# Fitting a nanobody to an RrF2 family regulator

This site offers acidic and polar side chains, spread over loops and helices and already well served by water. A binder must repay the cost of displacing that water through close packing, hydrogen bonds or charge pairing. The target is an RrF2 family transcriptional regulator (possibly one domain) from an unclassified Pontiella, and the binder is a nanobody. All structures and binding outcomes here are computed, and none has been measured experimentally.

Target: MHLKQHTDYSLRILMYVARKREALVSAREISEAYGISYSHTVKVVNKLGKLGYLDLKRGRYGGGIQLAAEPETINLATVVEQFESHLNVVECFDPDTNTCTLAGNCKLHGALQQAMNAFIDSLAQKTLADLVGPQKTTPNPVS

Starting nanobody: EVQLVESGGGVVQPGGSLRLSCVASRIIFSRNMFAWYRQTPGNQRDWLATINTNGKTKYADSVKGRFTVSRDNAKNTVYLQMNSLRPEDTALYYCRDLRYNYWGQGTLVTVSS

Predicted structure:
Amino acid sequence: MHLKQHTDYSLRILMYVARKREALVSAREISEAYGISYSHTVKVVNKLGKLGYLDLKRGRYGGGIQLAAEPETINLATVVEQFESHLNVVECFDPDTNTCTLAGNCKLHGALQQAMNAFIDSLAQKTLADLVGPQKTTPNPVS
Amino acid sequence: EVQLVESGGGVVQPGGSLRLSCVASRIIFSRNMFAWYRQTPGNQRDWLATINTNGKTKYADSVKGRFTVSRDNAKNTVYLQMNSLRPEDTALYYCRDLRYNYWGQGTLVTVSS
Repeated sequence: MHLKQHTDYSLRILMYVARKREALVSAREISEAYGISYSHTVKVVNKLGKLGYLDLKRGRYGGGIQLAAEPETINLATVVEQFESHLNVVECFDPDTNTCTLAGNCKLHGALQQAMNAFIDSLAQKTLADLVGPQKTTPNPVS
Repeated sequence: EVQLVESGGGVVQPGGSLRLSCVASRIIFSRNMFAWYRQTPGNQRDWLATINTNGKTKYADSVKGRFTVSRDNAKNTVYLQMNSLRPEDTALYYCRDLRYNYWGQGTLVTVSS
């Protein structure tokens, strides 16, 4: 199972900005650090701003991106669900690759929904702080 | 719909203690993280503490050592034990569900001599 591209980018962007919490960062800087196209970076940054995770400061001389919420309050499952609009039904898959014509009547749909719920429940036990805290003193953290 | 109800606020003298409660309903309590915040008039809500599903806690520097967050899964309740209270702790205190981002109504704490 793969998260949508923008879901993966949202988590990477949040981790980057949280690690540079005391500074403003640019979308270009994030794009270069992760090898994500600038246009995709801007789209994901804007969505994270609308969701309240990022503060998008305007300014000709010092505009940039900063974390707007405490990493200790950013639940990973919440972020994933906000970018994965169909996680609670089989239609979370791309509609043109739907494996079931009637989502409520397919045993495959039920099994996939249960697996998706377990995946989300695992993420719901973690915050952004668990990924980016004082990890320099804890080598090889799970991310 | 999820409901969070804070209680236990009141008036206390500097150096005193209070215990706030946050009772959650219509939620799988044991699977959720919770946080406490406070707000003074004209200011944004300030994060104070977070408790995860396993009882692990984190605190803002301003309250570390004085405040303790805890949970009782059998009672669907999150607590905030506040010790050594100061006048600057006077605020409206909120609990928040960190999975679905529901807020309680708040409970007022006043610290005055």

Numbering runs sequentially along each chain, not by an antibody scheme. Substitutions are always in the nanobody, and each round modifies and is compared with the current lead, initially the starting design.

## Round 1

What follows from K58→Y in CDR2 together with R96→K in CDR3?

Result: Predicted affinity rises, and this variant becomes the current lead. K58 rests against target E72; Y58 keeps that contact and adds packing and hydrogen bonds with target T127 and D130. Position 96 loses a marginal contact with target T73. The pose shifts, bringing binder M33 onto target T73 and N75, and binder N52 to the target Q125 backbone. Tyrosine's ring and hydroxyl plausibly drive the gain, though neither substitution is tested alone.

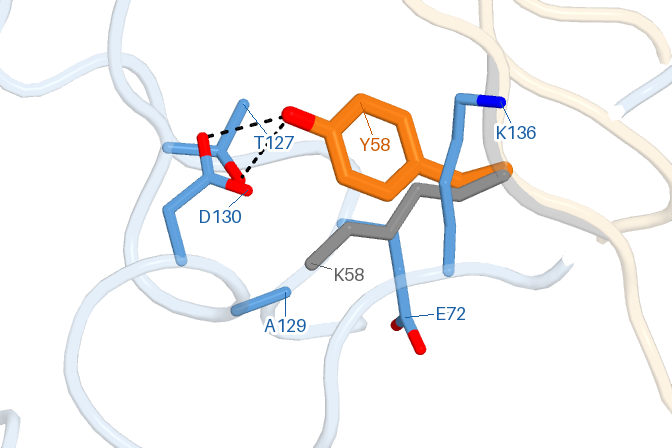
K58→Y near target E72, T127 and D130, with the old binder overlaid on the new pose (old side chain gray, new orange, target blue). Dashes in these pictures mark polar contacts in a single prediction; the text counts only contacts that most of the models share.

## Round 2

How does M33→L in CDR1 fare?

Result: The modelled interface deteriorates sharply. M33 lies against target T73, N75 and T127, whereas leucine only grazes N75, A124 and T127. Binder Y58 also loses its packing against target D130. Shorter, branched leucine probably cannot match methionine's flexible reach.

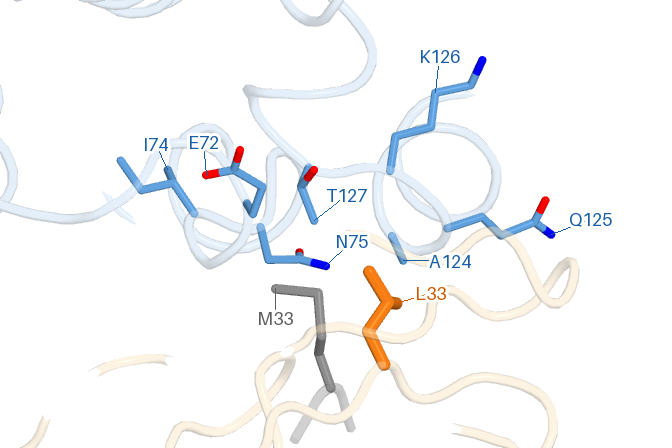
M33→L near target N75, A124 and T127.

## Round 3

What does Y58→L do in CDR2?

Result: Predicted affinity falls steeply. Tyrosine spans target E72, T127 and D130, but the leucine variant yields no reliable binding geometry. Leucine lacks both the flat ring and the hydroxyl, suggesting that hydrophobicity alone is insufficient here.

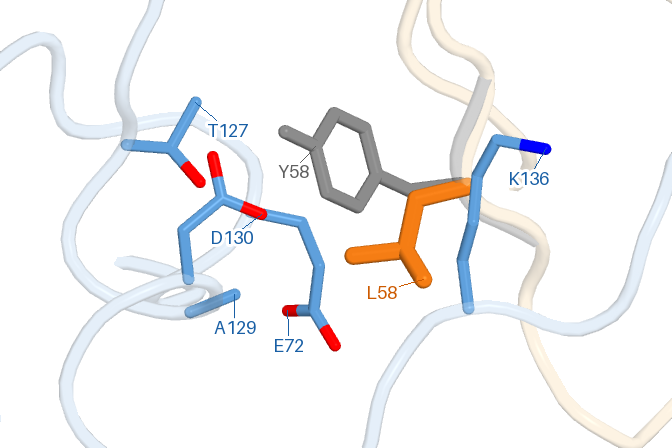
Y58→L overlaid on the earlier pose, near target E72, T127 and D130.

## Round 4

What happens with K56→R in CDR2 and K96→R in CDR3?

Result: The pair is predicted to be severely damaging. In the current lead, K56 forms a salt bridge with target D130, while K96 has no consistent partner. The variant cannot be placed with confidence. Both substitutions preserve charge, and the contacts do not explain the loss.

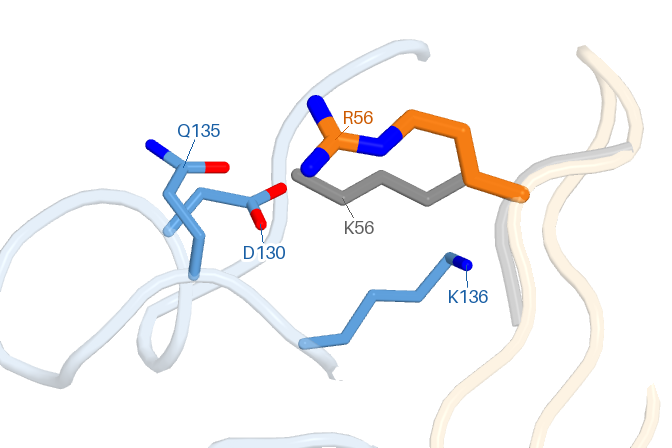
K56→R overlaid on the earlier pose, near target D130, Q135 and K136.

## Round 5

What is the effect of R31→A in CDR1 with Y59→L in CDR2?

Result: These substitutions are expected to reduce affinity greatly. Alanine cannot keep R31's salt bridge with target D121, and no dependable pose emerges. Y59 has no steady target contact but might support its own loop, so either change could be responsible.

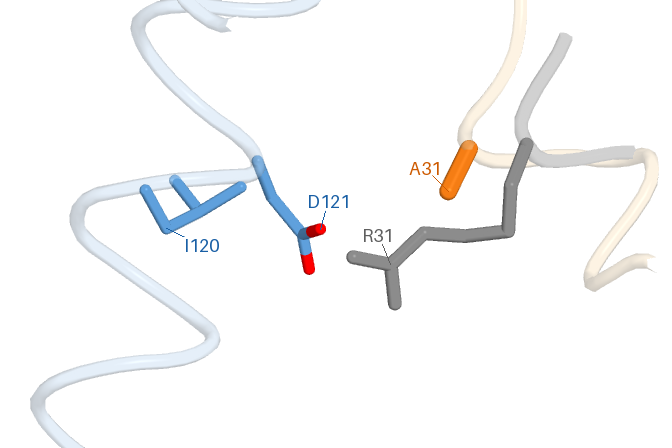
R31→A beside target I120 and D121.

## Round 6

How does the complex respond to L98→Y in CDR3?

Result: Predicted affinity falls. L98 sits against target T73. Tyrosine instead meets target Y53 and T78 and hydrogen-bonds to the target L51 backbone, while its own backbone bonds to target N75 and T78. The pose shifts, and binder M33 loses target T127. The larger residue may win its new contacts at the expense of the existing fit.

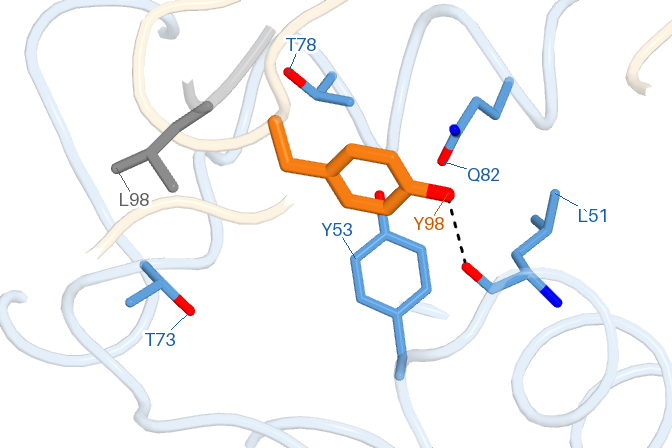
L98→Y among target L51, Y53, T73 and T78.

## Round 7

What comes of T53→V in CDR2?

Result: The modelled interface improves, and V53 is carried forward in the current lead. Threonine only brushes target A124 and Q125, whereas valine settles against A124. Exchanging a hydroxyl for a methyl keeps the shape while presumably offering a better partner for alanine's nonpolar side chain.

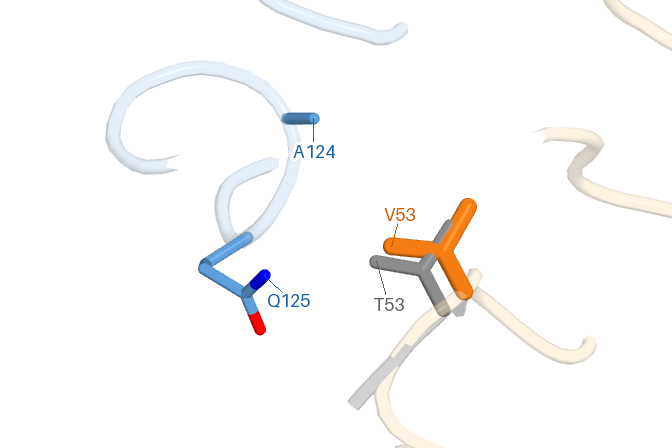
T53→V beside target A124 and Q125.

## Round 8

How do T50→D and N54→G, both in CDR2, fare together?

Result: Predicted affinity drops sharply. T50 touches target E72 and hydrogen-bonds to its backbone, while N54 contacts and hydrogen-bonds to target Q125. The variant has no trustworthy pose. Aspartate may be repelled by E72, and glycine removes the amide facing Q125, but these effects cannot be separated.

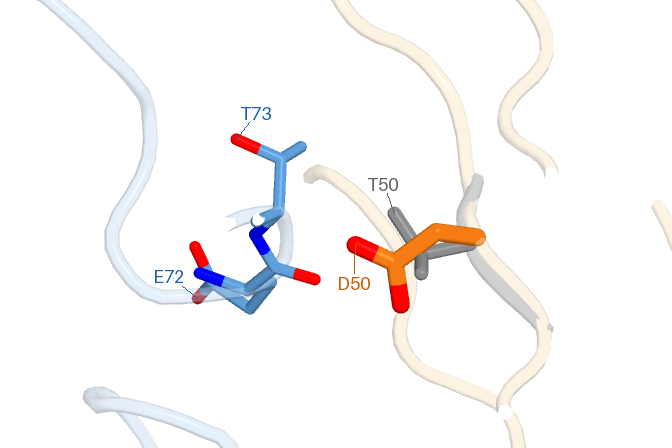
T50→D overlaid on the earlier pose, near target E72 and T73.

## Round 9

What happens when M33→L in CDR1 accompanies N52→L in CDR2?

Result: The combination is expected to reduce affinity. L33 retains only target N75. N52 hydrogen-bonds to target N75 and the backbone of A124 and Q125, whereas L52 merely leans on Q125 and T127. The pose shifts, and binder N54 loses its bond to target Q125. Why this costs less than M33→L did in round 2 is unclear.

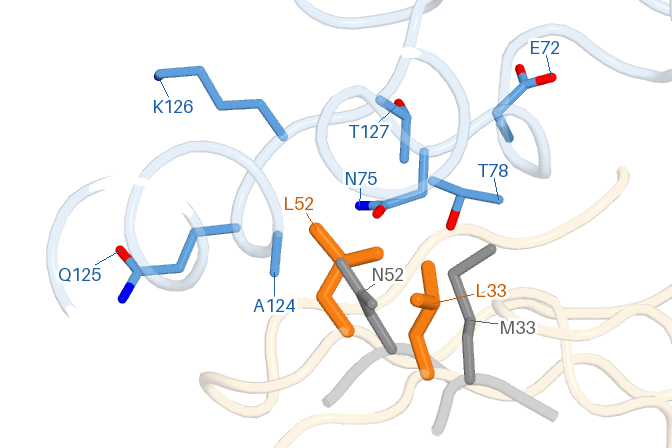
N52→L and M33→L near target N75, A124, Q125 and T127.

## Round 10

What do N54→S and Y58→R do to CDR2's binding?

Result: The modelled interface deteriorates. Serine fails to hold target Q125. R58 touches target E72 and A129 and forms a salt bridge with D130, but gives up T127. As the pose shifts, binder R99 gains contacts with target A77 and T78, while binder N52 loses its bonds to target N75 and A124. The new charge pair apparently cannot offset the combined losses.

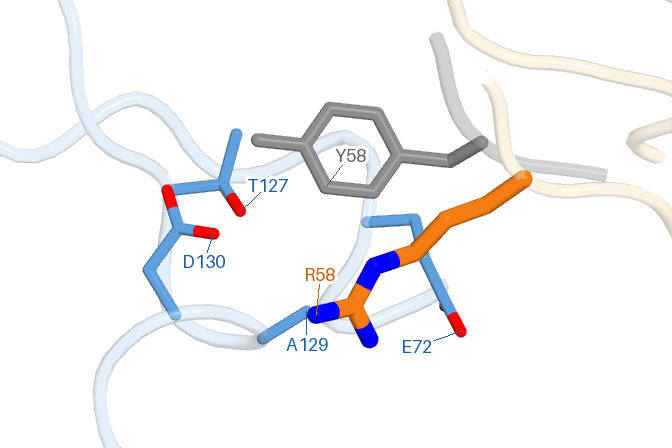
Y58→R near target E72, T127, A129 and D130.

## Round 11

What is the effect of T50→A in CDR2?

Result: The substitution is predicted to be tolerated, with little change, and the current lead keeps T50. Alanine loses the hydrogen bond to the target E72 backbone and only skims that residue. Binder M33 also loses target N75. The threonine hydroxyl therefore seems dispensable.

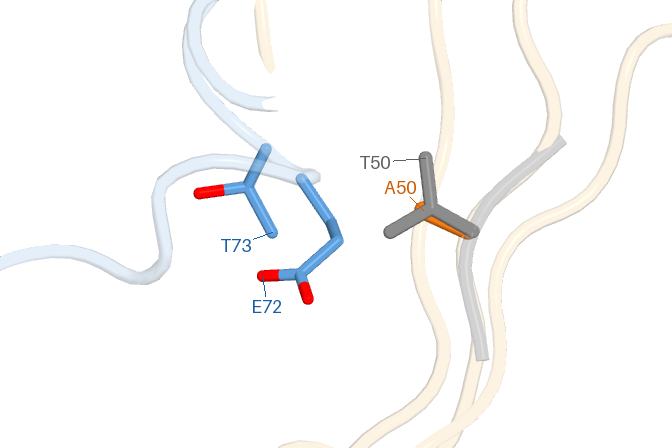
T50→A beside target E72 and T73.

## Round 12

What follows from Y58→F in CDR2 with L98→P in CDR3?

Result: Predicted affinity falls a long way. F58 still covers target E72 and T127 but loses D130 and all of tyrosine's hydrogen bonding. Proline keeps leucine's contact with target T73, yet neighbouring binder R99 loses its salt bridge with target E81, and binder M33 leaves target T127. The missing hydroxyl, a constrained CDR3 backbone or both may be responsible.

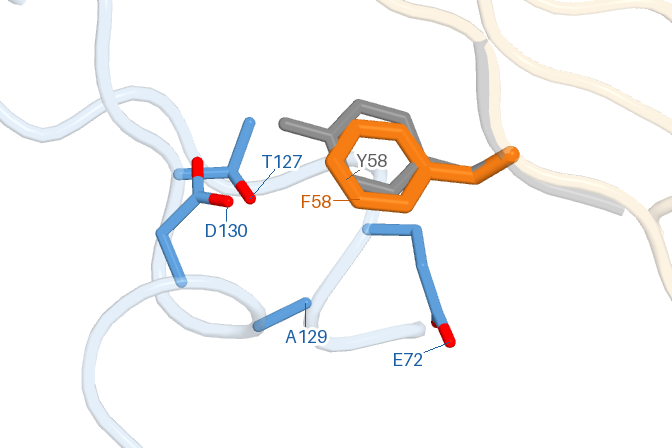
Y58→F near target E72, T127 and D130.

## Round 13

How do T50→Y and V53→M in CDR2 fare?

Result: Together they are predicted to be highly damaging. T50 and V53 fit against target E72 and A124 respectively, and with the larger residues no convincing pose appears. Crowding at either position is a plausible cause.

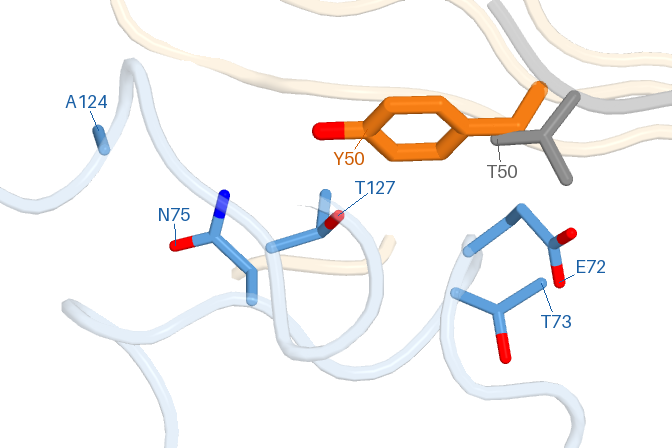
T50→Y near target E72, T73 and N75.

## Round 14

What comes of pairing T50→V with Y58→M in CDR2?

Result: The modelled interface deteriorates greatly. V50 contacts target E72 and T73 but loses the backbone hydrogen bond. M58 keeps only target E72, abandoning T127 and D130. Since alanine is tolerated at position 50, losing tyrosine is the likelier cause, although valine is not tested alone.

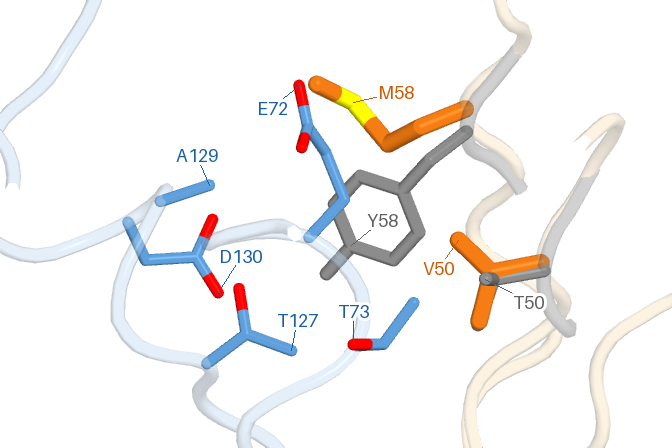
Y58→M and T50→V near target E72, T73, T127 and D130.

## Round 15

What happens with N54→T and K56→Y in CDR2?

Result: The pair is expected to reduce affinity severely. Neither new residue holds the target steadily, so the hydrogen bond to target Q125 and the salt bridge to D130 disappear. The pose shifts, and binder M33 and N52 also lose contacts. Positions 54 and 56 may together help hold the loop in place.

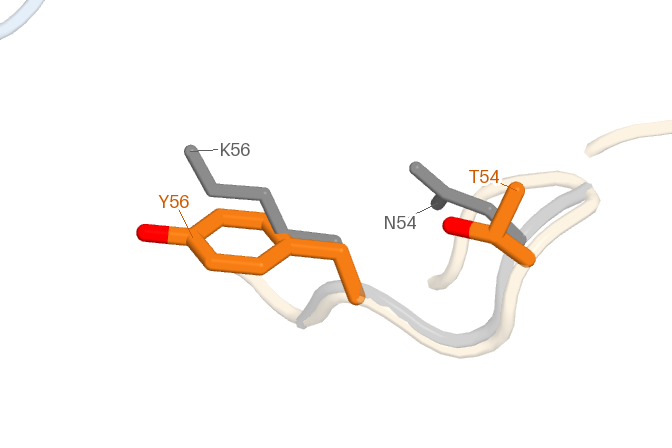
N54→T and K56→Y, with the old binder overlaid on the new pose and no target residue near enough to draw.

## Round 16

What does N52→L in CDR2 do alone?

Result: Predicted affinity falls. Leucine lies along target Q125, K126 and T127 but cannot make asparagine's hydrogen bonds. The pose shifts, separating binder M33 from target T73 and T127, and binder V53 from target A124. As round 9 also suggests, the amide probably helps position its neighbours.

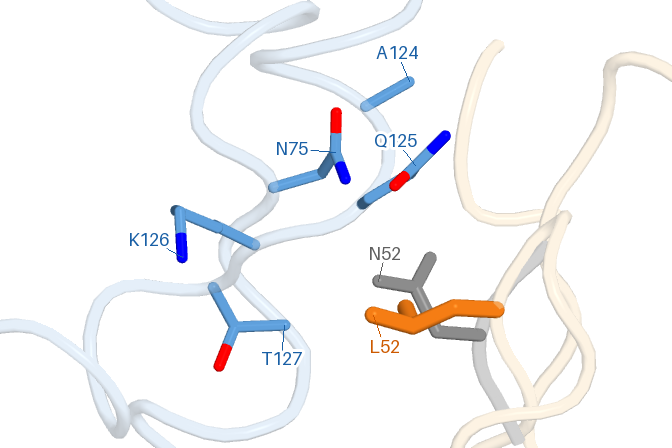
N52→L near target N75, A124, Q125, K126 and T127.

## The final design

The best design is the round 7 variant, carrying K58→Y, R96→K and T53→V. Its predicted binding is far better than the starting design's, though confidence in the modelled interface is moderate.

Final nanobody: EVQLVESGGGVVQPGGSLRLSCVASRIIFSRNMFAWYRQTPGNQRDWLATINVNGKTYYADSVKGRFTVSRDNAKNTVYLQMNSLRPEDTALYYCKDLRYNYWGQGTLVTVSS

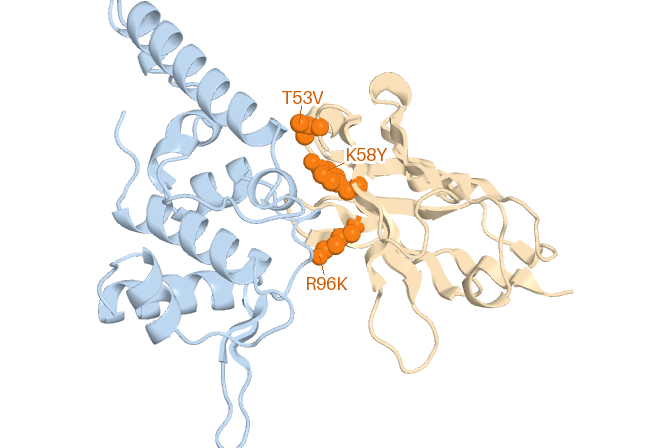
The final complex, with the target pale blue, the binder pale orange and side chains that differ from the start as orange spheres.

## What this target wants

The predictions favor an interface centred on CDR2. Position 58 suits tyrosine, which combines packing with hydrogen bonds to target T127 and D130. Position 52 suits asparagine's amide, facing target N75 and the A124–Q125 backbone, and position 53 suits a compact nonpolar valine against target A124. Position 50 accepts small threonine or alanine. Binder N54 and K56, paired with target Q125 and D130, appear worth keeping, though they are only changed alongside other residues.

Outside CDR2, the predictions favor flexible methionine at 33 and leucine over tyrosine at 98. Binder W47, against target E70, E72 and T73, and binder R99, paired with target E81, complete the interface but are never substituted.

The predictions argue against leucine at 33 and against trading the hydrogen-bonding side chains at 52 or 58 for purely nonpolar ones. More tentatively, because the evidence comes from paired substitutions, they discourage bulk or negative charge at 50, proline at 98 and removing the charge at 31.